Mutating an antibody Fv against an archaeal SCP2 domain-containing protein

An aspartate in a loop, just ahead of a largely hydrophobic stretch of helix, was the landmark of this site on an SCP2 domain-containing protein from Archaea. The binder was an antibody Fv, and both of its chains reached that aspartate. All structures and outcomes here were computed, not measured by experiment.

Target sequence: MGSRDVLASIVEKVNSSGIGEKELSGFNKTFQFKVSDASPFYVKIENGKVSLNDGEAQSPSATISATDALLTDLFNGKVDAVAAFMQGKLRVSGDIFSAQKLTSIVGKYRK

Starting design: VH: QVQLVQSGAEVKKPGSSVKVSCKASGGTLIIVYFHWVRQAPGQGLEWIGRINLNFGGTNYNQKFKGRATITADKSTSTAYMELSSLRSEDTAVYYCARFEFDFKTPSEYWGQGTLVTVSS VL: QIQLTQSPSSLSASVGDRVTITCSASSSVDSVYWYQQKPGKAPKAWIYYTNILASGVPSRFSGSGSGTDYTLTISSLQPEDFATYYCQQSYYTPYTFGGGTKVEIK

The two are predicted to dock like this:
């Protein structure tokens, strides 16, 4: 099961939660995932709702670049994002602080 | 420099719960995590879990998931760890550690420890 | 979870000696931390991400390694260096620690 499928499950949980909509109020961001060995996808958070989309966003707030295996492990909470970033395996450009909030949202709603 | 002060030692009966606090003073970096680690008498170190102070996301060692709850109050820079269904094997010094990261330089500070003794 | 084995578990050395401590992981990790702990005290972060010295750590300390094998080296042991040293992997959850290496006065 690849990184997109794992993230899709998390996104479904966020959208079905009333708490997710409240927490995401005013957090309007787009996160592009550039996957070195799989197709790109992006997450758009707008008006308290999260969408997972194939391909490339026009003007992403941040771009996250990694292998599919690393993203899968990150989304499942098996690998530390700061450690991966420090080792150059996870690259983030643009609004890095907002990407950190995405990491926390993923952590809260995984499983 | 960041200083961490933990709540005082506790003596608990098996089956009860304990909640340890860890208040930070000073320090502010972009990414802040509080970790909880314990050390049984004469033993090594064991990671319990962590919380992102900025946004509240948690990660737990599965050994403690279901018994450990880590929370934080961002307004007071205080992290908490509650451990339920205590047993004698939970007797240990419980440490908090505050990890700070500004996308270049890591820094990590440890509290003084809180002895929790579980005995009948 | 990833098991870390430190070697030796204890050692005796004299001031001025070169000391090497090893940390071996059960499967590949990307980096380790090192902690120093003196009796009755909290651990102190000593080395981050294999080879980045924490603030205030003397340059006689160094870290190296990759994959499964990591080392902490003290080039010339000083009286204040007698302590227990722990490695920790912080790449995969749960984070795990080695069993420690106690460095004692010979």
């Amino acid at each position: 099961m690849g990184s997109r499928d794992v993230l899709a499950s998390i996104v479904e949980k966020v959208n079905s939660s009333g708490i997710g909509e409240k927490e995401l109020s005013g957090f309007n961001k787009t996160f592009q995932f550039k996957v070195s060995d799989a197709s790109p996808f992006y997450v758009k958070i707008e008006n308290g709702k999260v969408s997972l989309n194939d391909g490339e966003a026009q003007s992403p707030s941040a771009t996250i670049s990694a292998t599919d295996a690393l993203l899968t492990d990150l989304f499942n909470g098996k690998v530390d994002a700061v450690a991966a970033f420090m080792q150059g395996k996870l690259r983030v450009s643009g609004d890095i602080f907002s990407a950190q909030k995405l990491t926390s949202i993923v952590g809260k709603y995984r499983k | 420099q960041v200083q961490l002060v933990q709540s005082g030692a506790e003596v608990k009966k098996p089956g009860s719960s304990v909640k340890v606090s860890c208040k930070a003073s000073g320090g502010t970096l972009i990414i802040v995590y509080f970790h909880w680690v314990r050390q049984a008498p004469g033993q090594g170190l064991e990671w319990i879990g962590r919380i992102n102070l900025n946004f509240g996301g948690t990660n737990y060692n599965q050994k403690f998931k279901g018994r450990a709850t880590i929370t934080a109050d961002k307004s007071t820079s205080t992290a908490y760890m509650e451990l339920s269904s205590l047993r004698s094997e939970d007797t240990a010094v419980y440490y908090c550690a505050r990890f700070e990261f500004d996308f270049k330089t890591p820094s990590e500070y440890w509290g003084q420890g809180t002895l929790v003794t579980v005995s009948s | 979870q990833i098991q870390l084995t430190q070697s030796p578990s204890s050692l005796s050395a004299s001031v001025g000696d070169r000391v090497t401590i090893t940390c071996s992981a059960s499967s590949s990790v990307d980096s380790v931390y090192w902690y120093q702990q003196k009796p009755g005290k909290a651990p102190k972060a000593w080395i981050y991400y294999t080879n980045i010295l924490a603030s205030g750590v003397p340059s006689r300390f160094s870290g190296s390694g990759s994959g499964t094998d990591y080392t902490l080296t003290i080039s010339s042991l000083q009286p204040e260096d007698f302590a227990t040293y722990y490695c920790q992997q912080s790449y995969y959850t749960p984070y795990t620690f080695g069993g420690g290496t106690k460095v004692e006065i010979k």

Binder residues carry H: for the heavy chain or L: for the light chain and are numbered sequentially along each chain. Residues without a prefix belong to the target.

At the start, the aspartate, Asp80, formed a salt bridge with H:Arg50 and a hydrogen bond with L:Tyr95. Phenylalanines of CDR-H3 covered Val82, Phe85, Met86 and Ile96, while CDR-H2 lay against the helix running from Phe97 through Ser104. Each candidate was made from the best design so far and compared with it.

1. The first candidate changed L:Tyr91 to Ile in CDR-L3. The tyrosine had rested against Val79, Ala83 and Ala84, with a backbone hydrogen bond to the backbone of Asp80. The mutation was predicted to be highly unfavorable for binding and was dropped. Isoleucine kept the backbone bond but none of the packing, and the neighbors suffered too: L:Thr93 lost its backbone bond to Lys78, and L:Tyr95 its packing against Asp80. A short, branched side chain probably could not cover the surface that the flat ring had spanned.

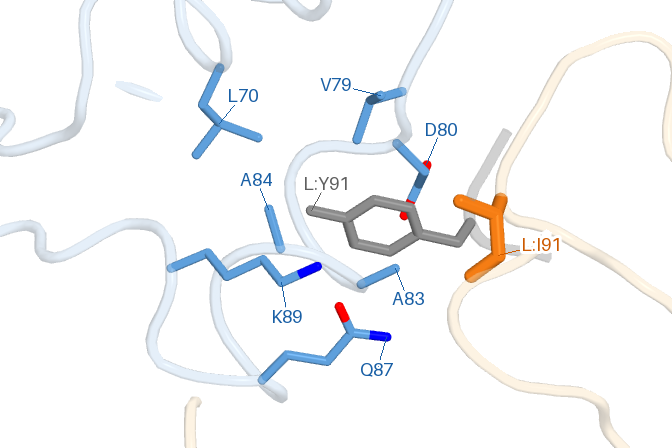
L:Tyr91 to Ile, with the old side chain in gray, the new one in orange, and target residues including Val79, Asp80, Ala83 and Ala84 in blue. Throughout, dashed lines are the polar contacts of just the one model drawn; a bond that most other predictions lack is treated as absent in the text.

2. H:Gly57 to Arg placed a long, positive side chain in CDR-H2, where glycine had only grazed Ser104. In the modelled complex this was an affinity-reducing change, and it was not kept. The arginine reached Gly107 but also came close to Arg110, and L:Asp30 lost its packing against Gln87. Repulsion between the arginines may have contributed, as may the loss of glycine's backbone freedom.

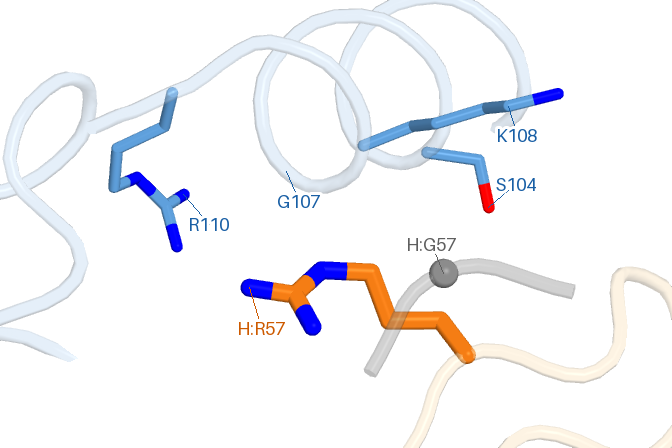
H:Gly57 to Arg, shown with Ser104, Gly107, Lys108 and Arg110.

3. This candidate combined L:Tyr49 to Asp in CDR-L2 with L:Ser90 to Ile and L:Tyr95 to Trp in CDR-L3. L:Tyr49 had covered Ala83 and Met86, L:Ser90 had brushed Asp80 and Ala83, and L:Tyr95 had both packed against Asp80 and hydrogen-bonded to it. The computed verdict was reduced binding, so the set was discarded. Isoleucine gained packing against Ala83, but aspartate only skimmed Gln87, and tryptophan met Asp80 without the hydrogen bond. Heavy-chain contacts also shifted, with H:Phe99 and H:Phe101 leaving Val82. Replacing a ring with a charge beside a hydrophobic patch was a plausible cost, though no mutation was tested alone.

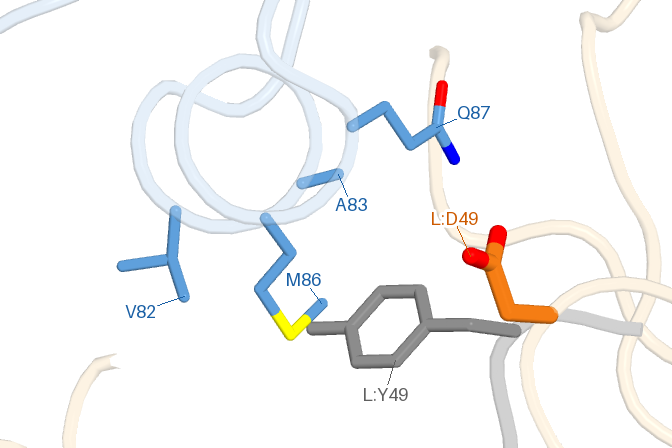
L:Tyr49 to Asp, shown with Val82, Ala83, Met86 and Gln87.

4. H:Gly57 to Gln was paired with L:Ser31 to Tyr in CDR-L1. The original residues had made only glancing contact, with Ser104 and Gln87 respectively. Adding the pair was predicted to make binding much weaker, and neither was retained. The new tyrosine lay against Ala83 and Gln87, while glutamine hardly reached Gly107 and Arg110. Meanwhile L:Tyr49 left Ala83, and L:Tyr95 lost its hold on Asp80. The added ring may have displaced its neighbors, or H:Gly57 may have been hard to replace even with an uncharged residue.

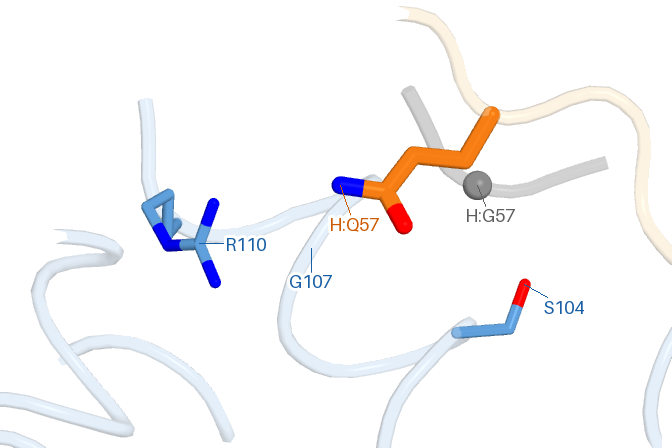
H:Gly57 to Gln, shown with Ser104, Gly107 and Arg110.

5. Next came H:Phe99 to Ile in CDR-H3 and L:Tyr95 to Arg. The phenylalanine had leaned on Val82, and the tyrosine had engaged Asp80. Together they were predicted to be about neutral for binding, and the best design so far stood. Neither new side chain held a steady target contact, so arginine formed no lasting salt bridge with Asp80, and L:Tyr49 slipped off Ala83. However, H:Tyr33 picked up packing against Val82, which may have offset some of the loss.

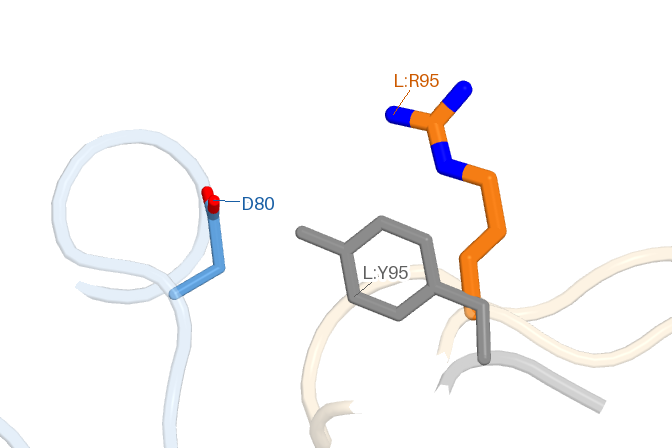
L:Tyr95 to Arg, shown with Asp80.

6. This candidate carried H:Arg50 to Asn in CDR-H2, H:Phe101 to Leu in CDR-H3 and L:Ser90 to Ile. The arginine had supplied the salt bridge to Asp80, the phenylalanine had sat among Val82, Phe85 and Met86, and the serine had lightly touched Asp80 and Ala83. The variant was computed to be a strongly affinity-reducing change and was dropped. No reliable bound arrangement emerged, so its contacts could not be read. Removing a charge pair while shrinking a central hydrophobic residue was a likely cause, but their shares could not be separated.

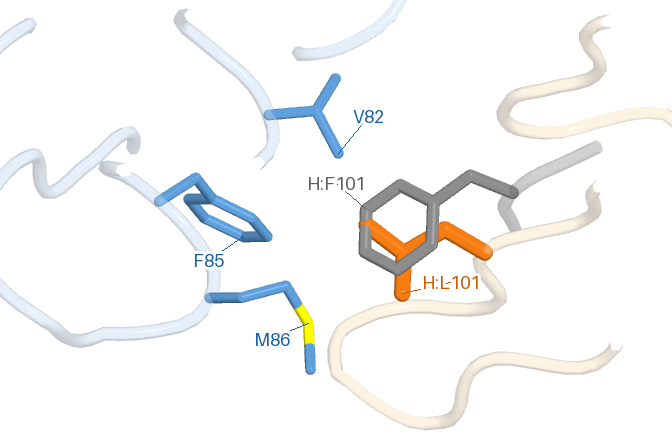
H:Phe101 to Leu, shown with Val82, Phe85 and Met86.

7. H:Pro106 to Val in CDR-H3 came with L:Asp30 to Tyr in CDR-L1. The proline had no stable target contact, whereas the aspartate had packed against Gln87 and Lys89 and formed a salt bridge with the lysine. The predicted verdict was improved binding, and this became the best design so far. Tyrosine gave up the salt bridge but still lay against both residues, and valine made no steady contact. Elsewhere H:Ile31 gained Phe97 and H:Tyr33 gained Val82, while L:Tyr49 lost Ala83. A ring along the lysine's hydrocarbon stem may have been worth more than the charge pair, or removing proline may have relaxed CDR-H3.

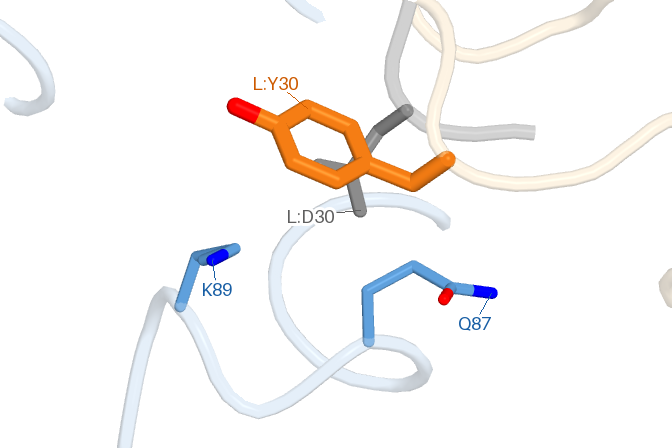
L:Asp30 to Tyr, shown with Gln87 and Lys89.

8. H:Phe55 to Asp in CDR-H2 was combined with H:Phe101 to Met and L:Ser31 to His. H:Phe55 had stretched across Phe97, Gln100, Lys101 and Ser104, H:Phe101 had covered the patch around Phe85, and L:Ser31 by now hydrogen-bonded to Gln87. Adding these mutations was expected to make binding far weaker, and they were set aside. The binder could no longer be placed on the target with confidence. The loss of both rings, one of them to a small charged group, probably removed too much hydrophobic packing.

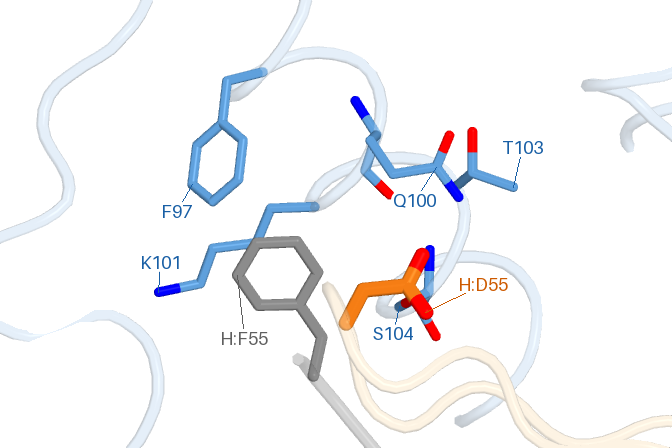
H:Phe55 to Asp, laid onto the earlier design's pose and shown with Phe97, Gln100, Lys101 and Ser104.

9. H:Asn52 to Asp exchanged an amide for a carboxylate in CDR-H2, where asparagine had just brushed Gln100 and Ser104. The mutation was predicted to be favorable for binding and was carried forward. Aspartate formed a hydrogen bond with Gln100. In addition, H:Asn59 bonded to the backbone of Gly77 and L:Tyr91 reached Lys89, although H:Ile31 left Phe97. Because this mutation stood alone, the gain belonged to it, probably because it offered the glutamine a stronger hydrogen-bond acceptor with almost no change in size.

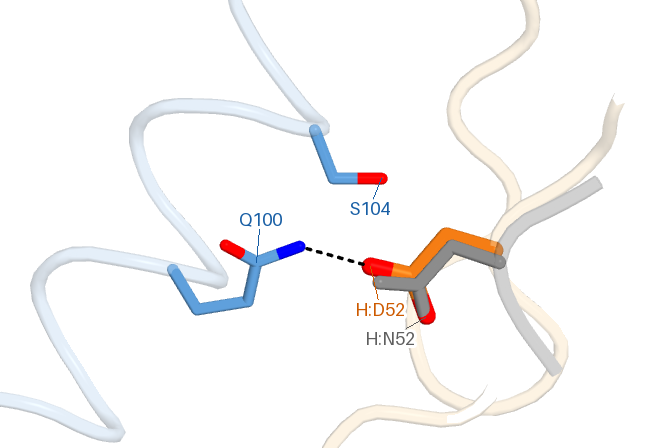
H:Asn52 to Asp, shown with Gln100 and Ser104.

10. This candidate joined H:Phe55 to Leu and H:Thr58 to Ile in CDR-H2 with L:Tyr30 to Lys. H:Phe55 had lain along the Phe97 helix, its backbone now bonding to Ser104 and Lys108. The threonine had grazed Gly107 and Arg110, and the tyrosine had covered Gln87 and Lys89. In the modelled complex the change was sharply affinity-reducing, and it was rejected. Leucine contacted Lys101, Ser104 and Ile105 but not Phe97 or Gln100, and both H:Tyr33 and H:Asp52 lost hydrogen bonds to Gln100. Isoleucine found no steady partner, while lysine kept Gln87 but sat near the like-charged Lys89. Poorer helix packing and repulsion could both have contributed.

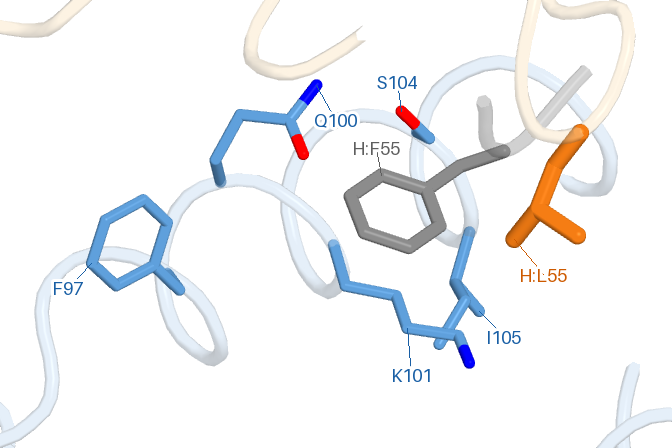
H:Phe55 to Leu, shown with Phe97, Gln100, Lys101, Ser104 and Ile105.

11. H:Ile31 to Tyr in CDR-H1 accompanied L:Thr93 to Leu in CDR-L3. The isoleucine had rested on Gln100, and the threonine had hydrogen-bonded to the backbones of Gly77 and Lys78. The computed verdict was essentially unchanged binding, so the pair was not adopted. Tyrosine kept Gln100 and added Val82, while leucine lost the Gly77 bond and retained the backbone bond to Lys78. The gain and loss may have cancelled, or neither mattered much.

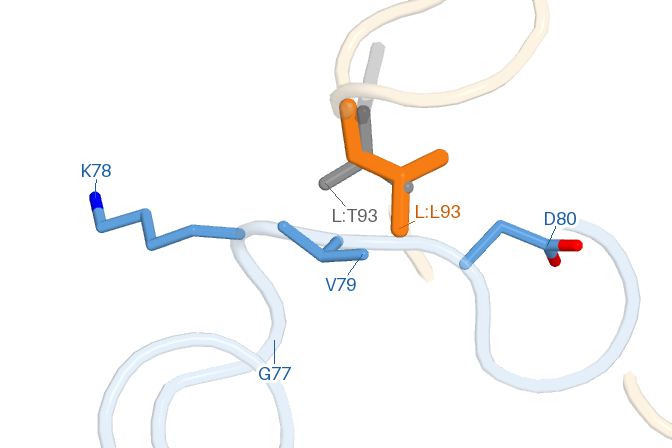
L:Thr93 to Leu, shown with Gly77, Lys78, Val79 and Asp80.

12. H:Ile31 to Leu and H:Thr58 to Ile altered a residue that packed against Gln100 and another at the fringe of Gly107 and Arg110. Adding them was predicted to make binding weaker, and both were dropped. Leucine contacted Val82 as well as Gln100, while the new isoleucine had no stable contact. These contacts did not explain the decline, although H:Thr58 to Ile had also been part of the unfavorable candidate 10.

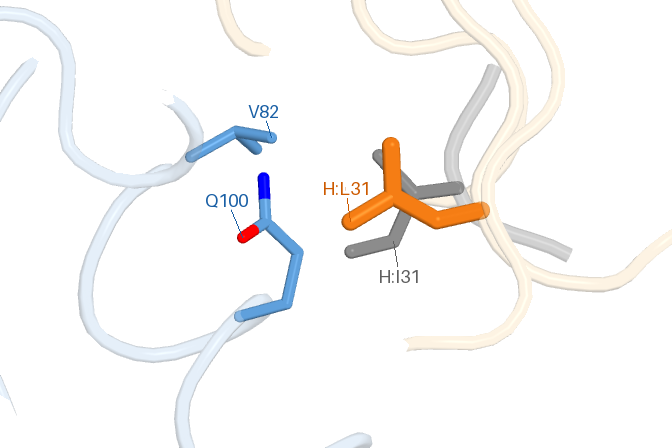
H:Ile31 to Leu, shown with Val82 and Gln100.

13. H:Phe55 to Met and L:Tyr91 to Met replaced rings with flexible chains. The phenylalanine had covered the Phe97 helix, and the tyrosine now spanned Val79, Ala83, Ala84, Gln87 and Lys89. The pair was predicted to be very unfavorable for binding and was discarded. L:Met91 kept the hydrophobic partners but lost Gln87 and Lys89. H:Met55 lay against Glu23, Ser104, Ile105 and Lys108, and the bonds from H:Tyr33 and H:Asp52 to Gln100 vanished again. The resemblance to candidate 10 suggested that the H:Phe55 ring helped position its neighbors, though either mutation could have driven the outcome.

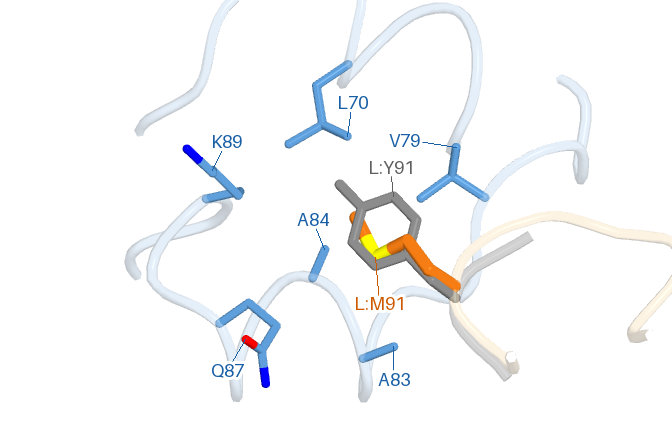
L:Tyr91 to Met, shown with Val79, Ala83, Ala84, Gln87 and Lys89.

14. This candidate combined H:Phe34 to Val in CDR-H1, H:Glu108 to Leu in CDR-H3 and L:Thr93 to Leu. Only the threonine had steadily engaged the target, at Gly77 and Lys78. The variant was computed to be an affinity-enhancing change and became the best design so far. L:Leu93 again kept just the backbone bond to Lys78, and neither new heavy-chain residue made stable contact. Elsewhere H:Leu29 and H:Phe103 closed onto Phe97, while H:Tyr33 left Val82 and H:Asn59 lost its bond to Gly77. The benefit may have come indirectly from resettled heavy-chain loops, but no single mutation could be credited.

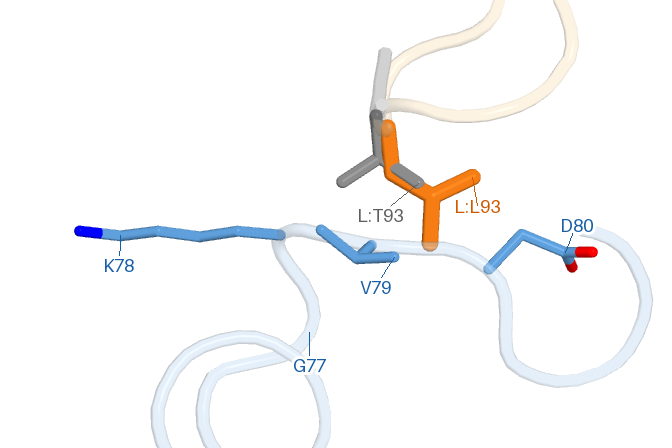
L:Thr93 to Leu, shown beside the target stretch from Gly77 to Asp80.

15. H:Ile30 to Val trimmed a CDR-H1 side chain that had only skimmed Phe97. The predicted verdict was roughly unchanged binding, and isoleucine stayed. Valine touched Phe97 just as lightly, so the missing carbon had probably done little at the interface.

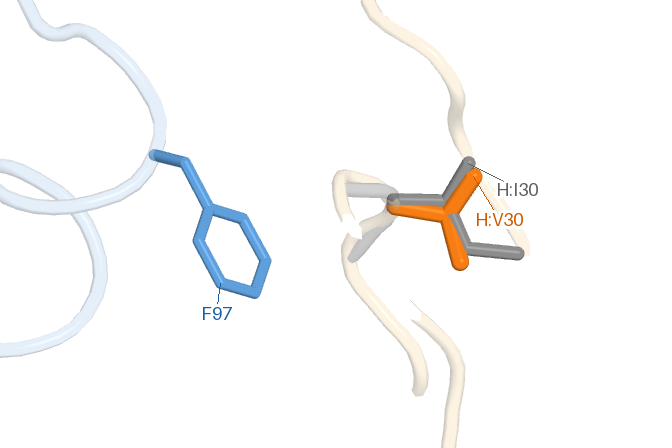
H:Ile30 to Val, shown with Phe97.

16. L:Tyr91 to Asp put a small acid in place of the ring lying over Val79, Ala83, Ala84, Gln87 and Lys89. Adding it was expected to make binding much weaker, and tyrosine was retained. Aspartate preserved the backbone bond to Asp80 and gained a hydrogen bond to Gln87, but all the packing disappeared. As with isoleucine, the likely problem was failure to cover a broad, partly hydrophobic surface.

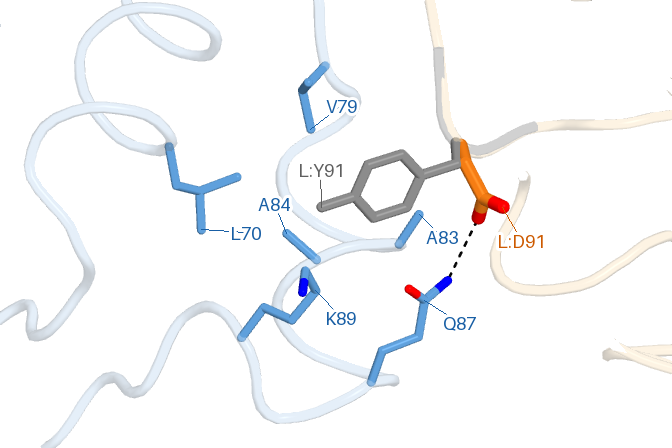
L:Tyr91 to Asp, shown with Val79, Asp80, Ala83, Ala84, Gln87 and Lys89.

Candidate 14 was the best overall and was predicted to bind far better than the starting design. It carried H:Phe34 to Val, H:Asn52 to Asp, H:Pro106 to Val, H:Glu108 to Leu, L:Asp30 to Tyr and L:Thr93 to Leu.

Final design: VH: QVQLVQSGAEVKKPGSSVKVSCKASGGTLIIVYVHWVRQAPGQGLEWIGRIDLNFGGTNYNQKFKGRATITADKSTSTAYMELSSLRSEDTAVYYCARFEFDFKTVSLYWGQGTLVTVSS VL: QIQLTQSPSSLSASVGDRVTITCSASSSVYSVYWYQQKPGKAPKAWIYYTNILASGVPSRFSGSGSGTDYTLTISSLQPEDFATYYCQQSYYLPYTFGGGTKVEIK

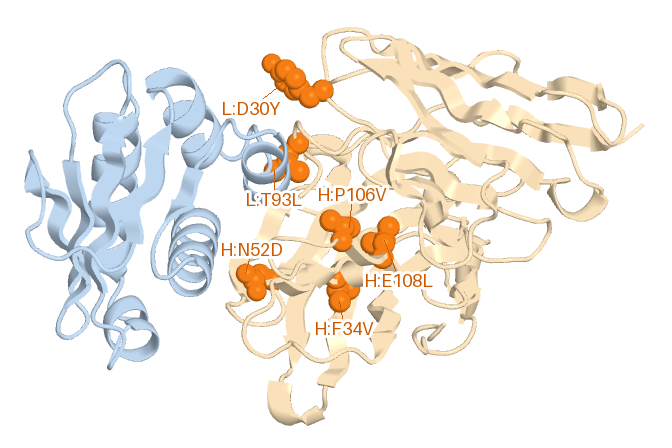
The whole final complex, with the target in pale blue, the binder in pale orange, and side chains that differ from the start as orange spheres.

The predictions favored broad aromatic side chains across this site: L:Tyr91 over Val79, Ala83 and Ala84, H:Phe55 along the Phe97 helix, and H:Phe101 among Val82, Phe85 and Met86. The evidence was cleanest for L:Tyr91, since the other two were only changed in combinations. The best design also placed hydrophobic H:Leu29 and H:Phe103 against Phe97, L:Tyr49 against Met86, and L:Tyr30 against Gln87 and Lys89.

Among polar contacts, the predictions favored a small acceptor, H:Asp52, facing Gln100, and were consistent with keeping positive H:Arg50 opposite Asp80. H:Gly57 was best left as glycine, while H:Ile30 and L:Thr93 tolerated the replacements tried. They disfavored designs that put positive charge beside Arg110 or Lys89 and, above all, those that traded the main rings for smaller, more flexible or charged side chains.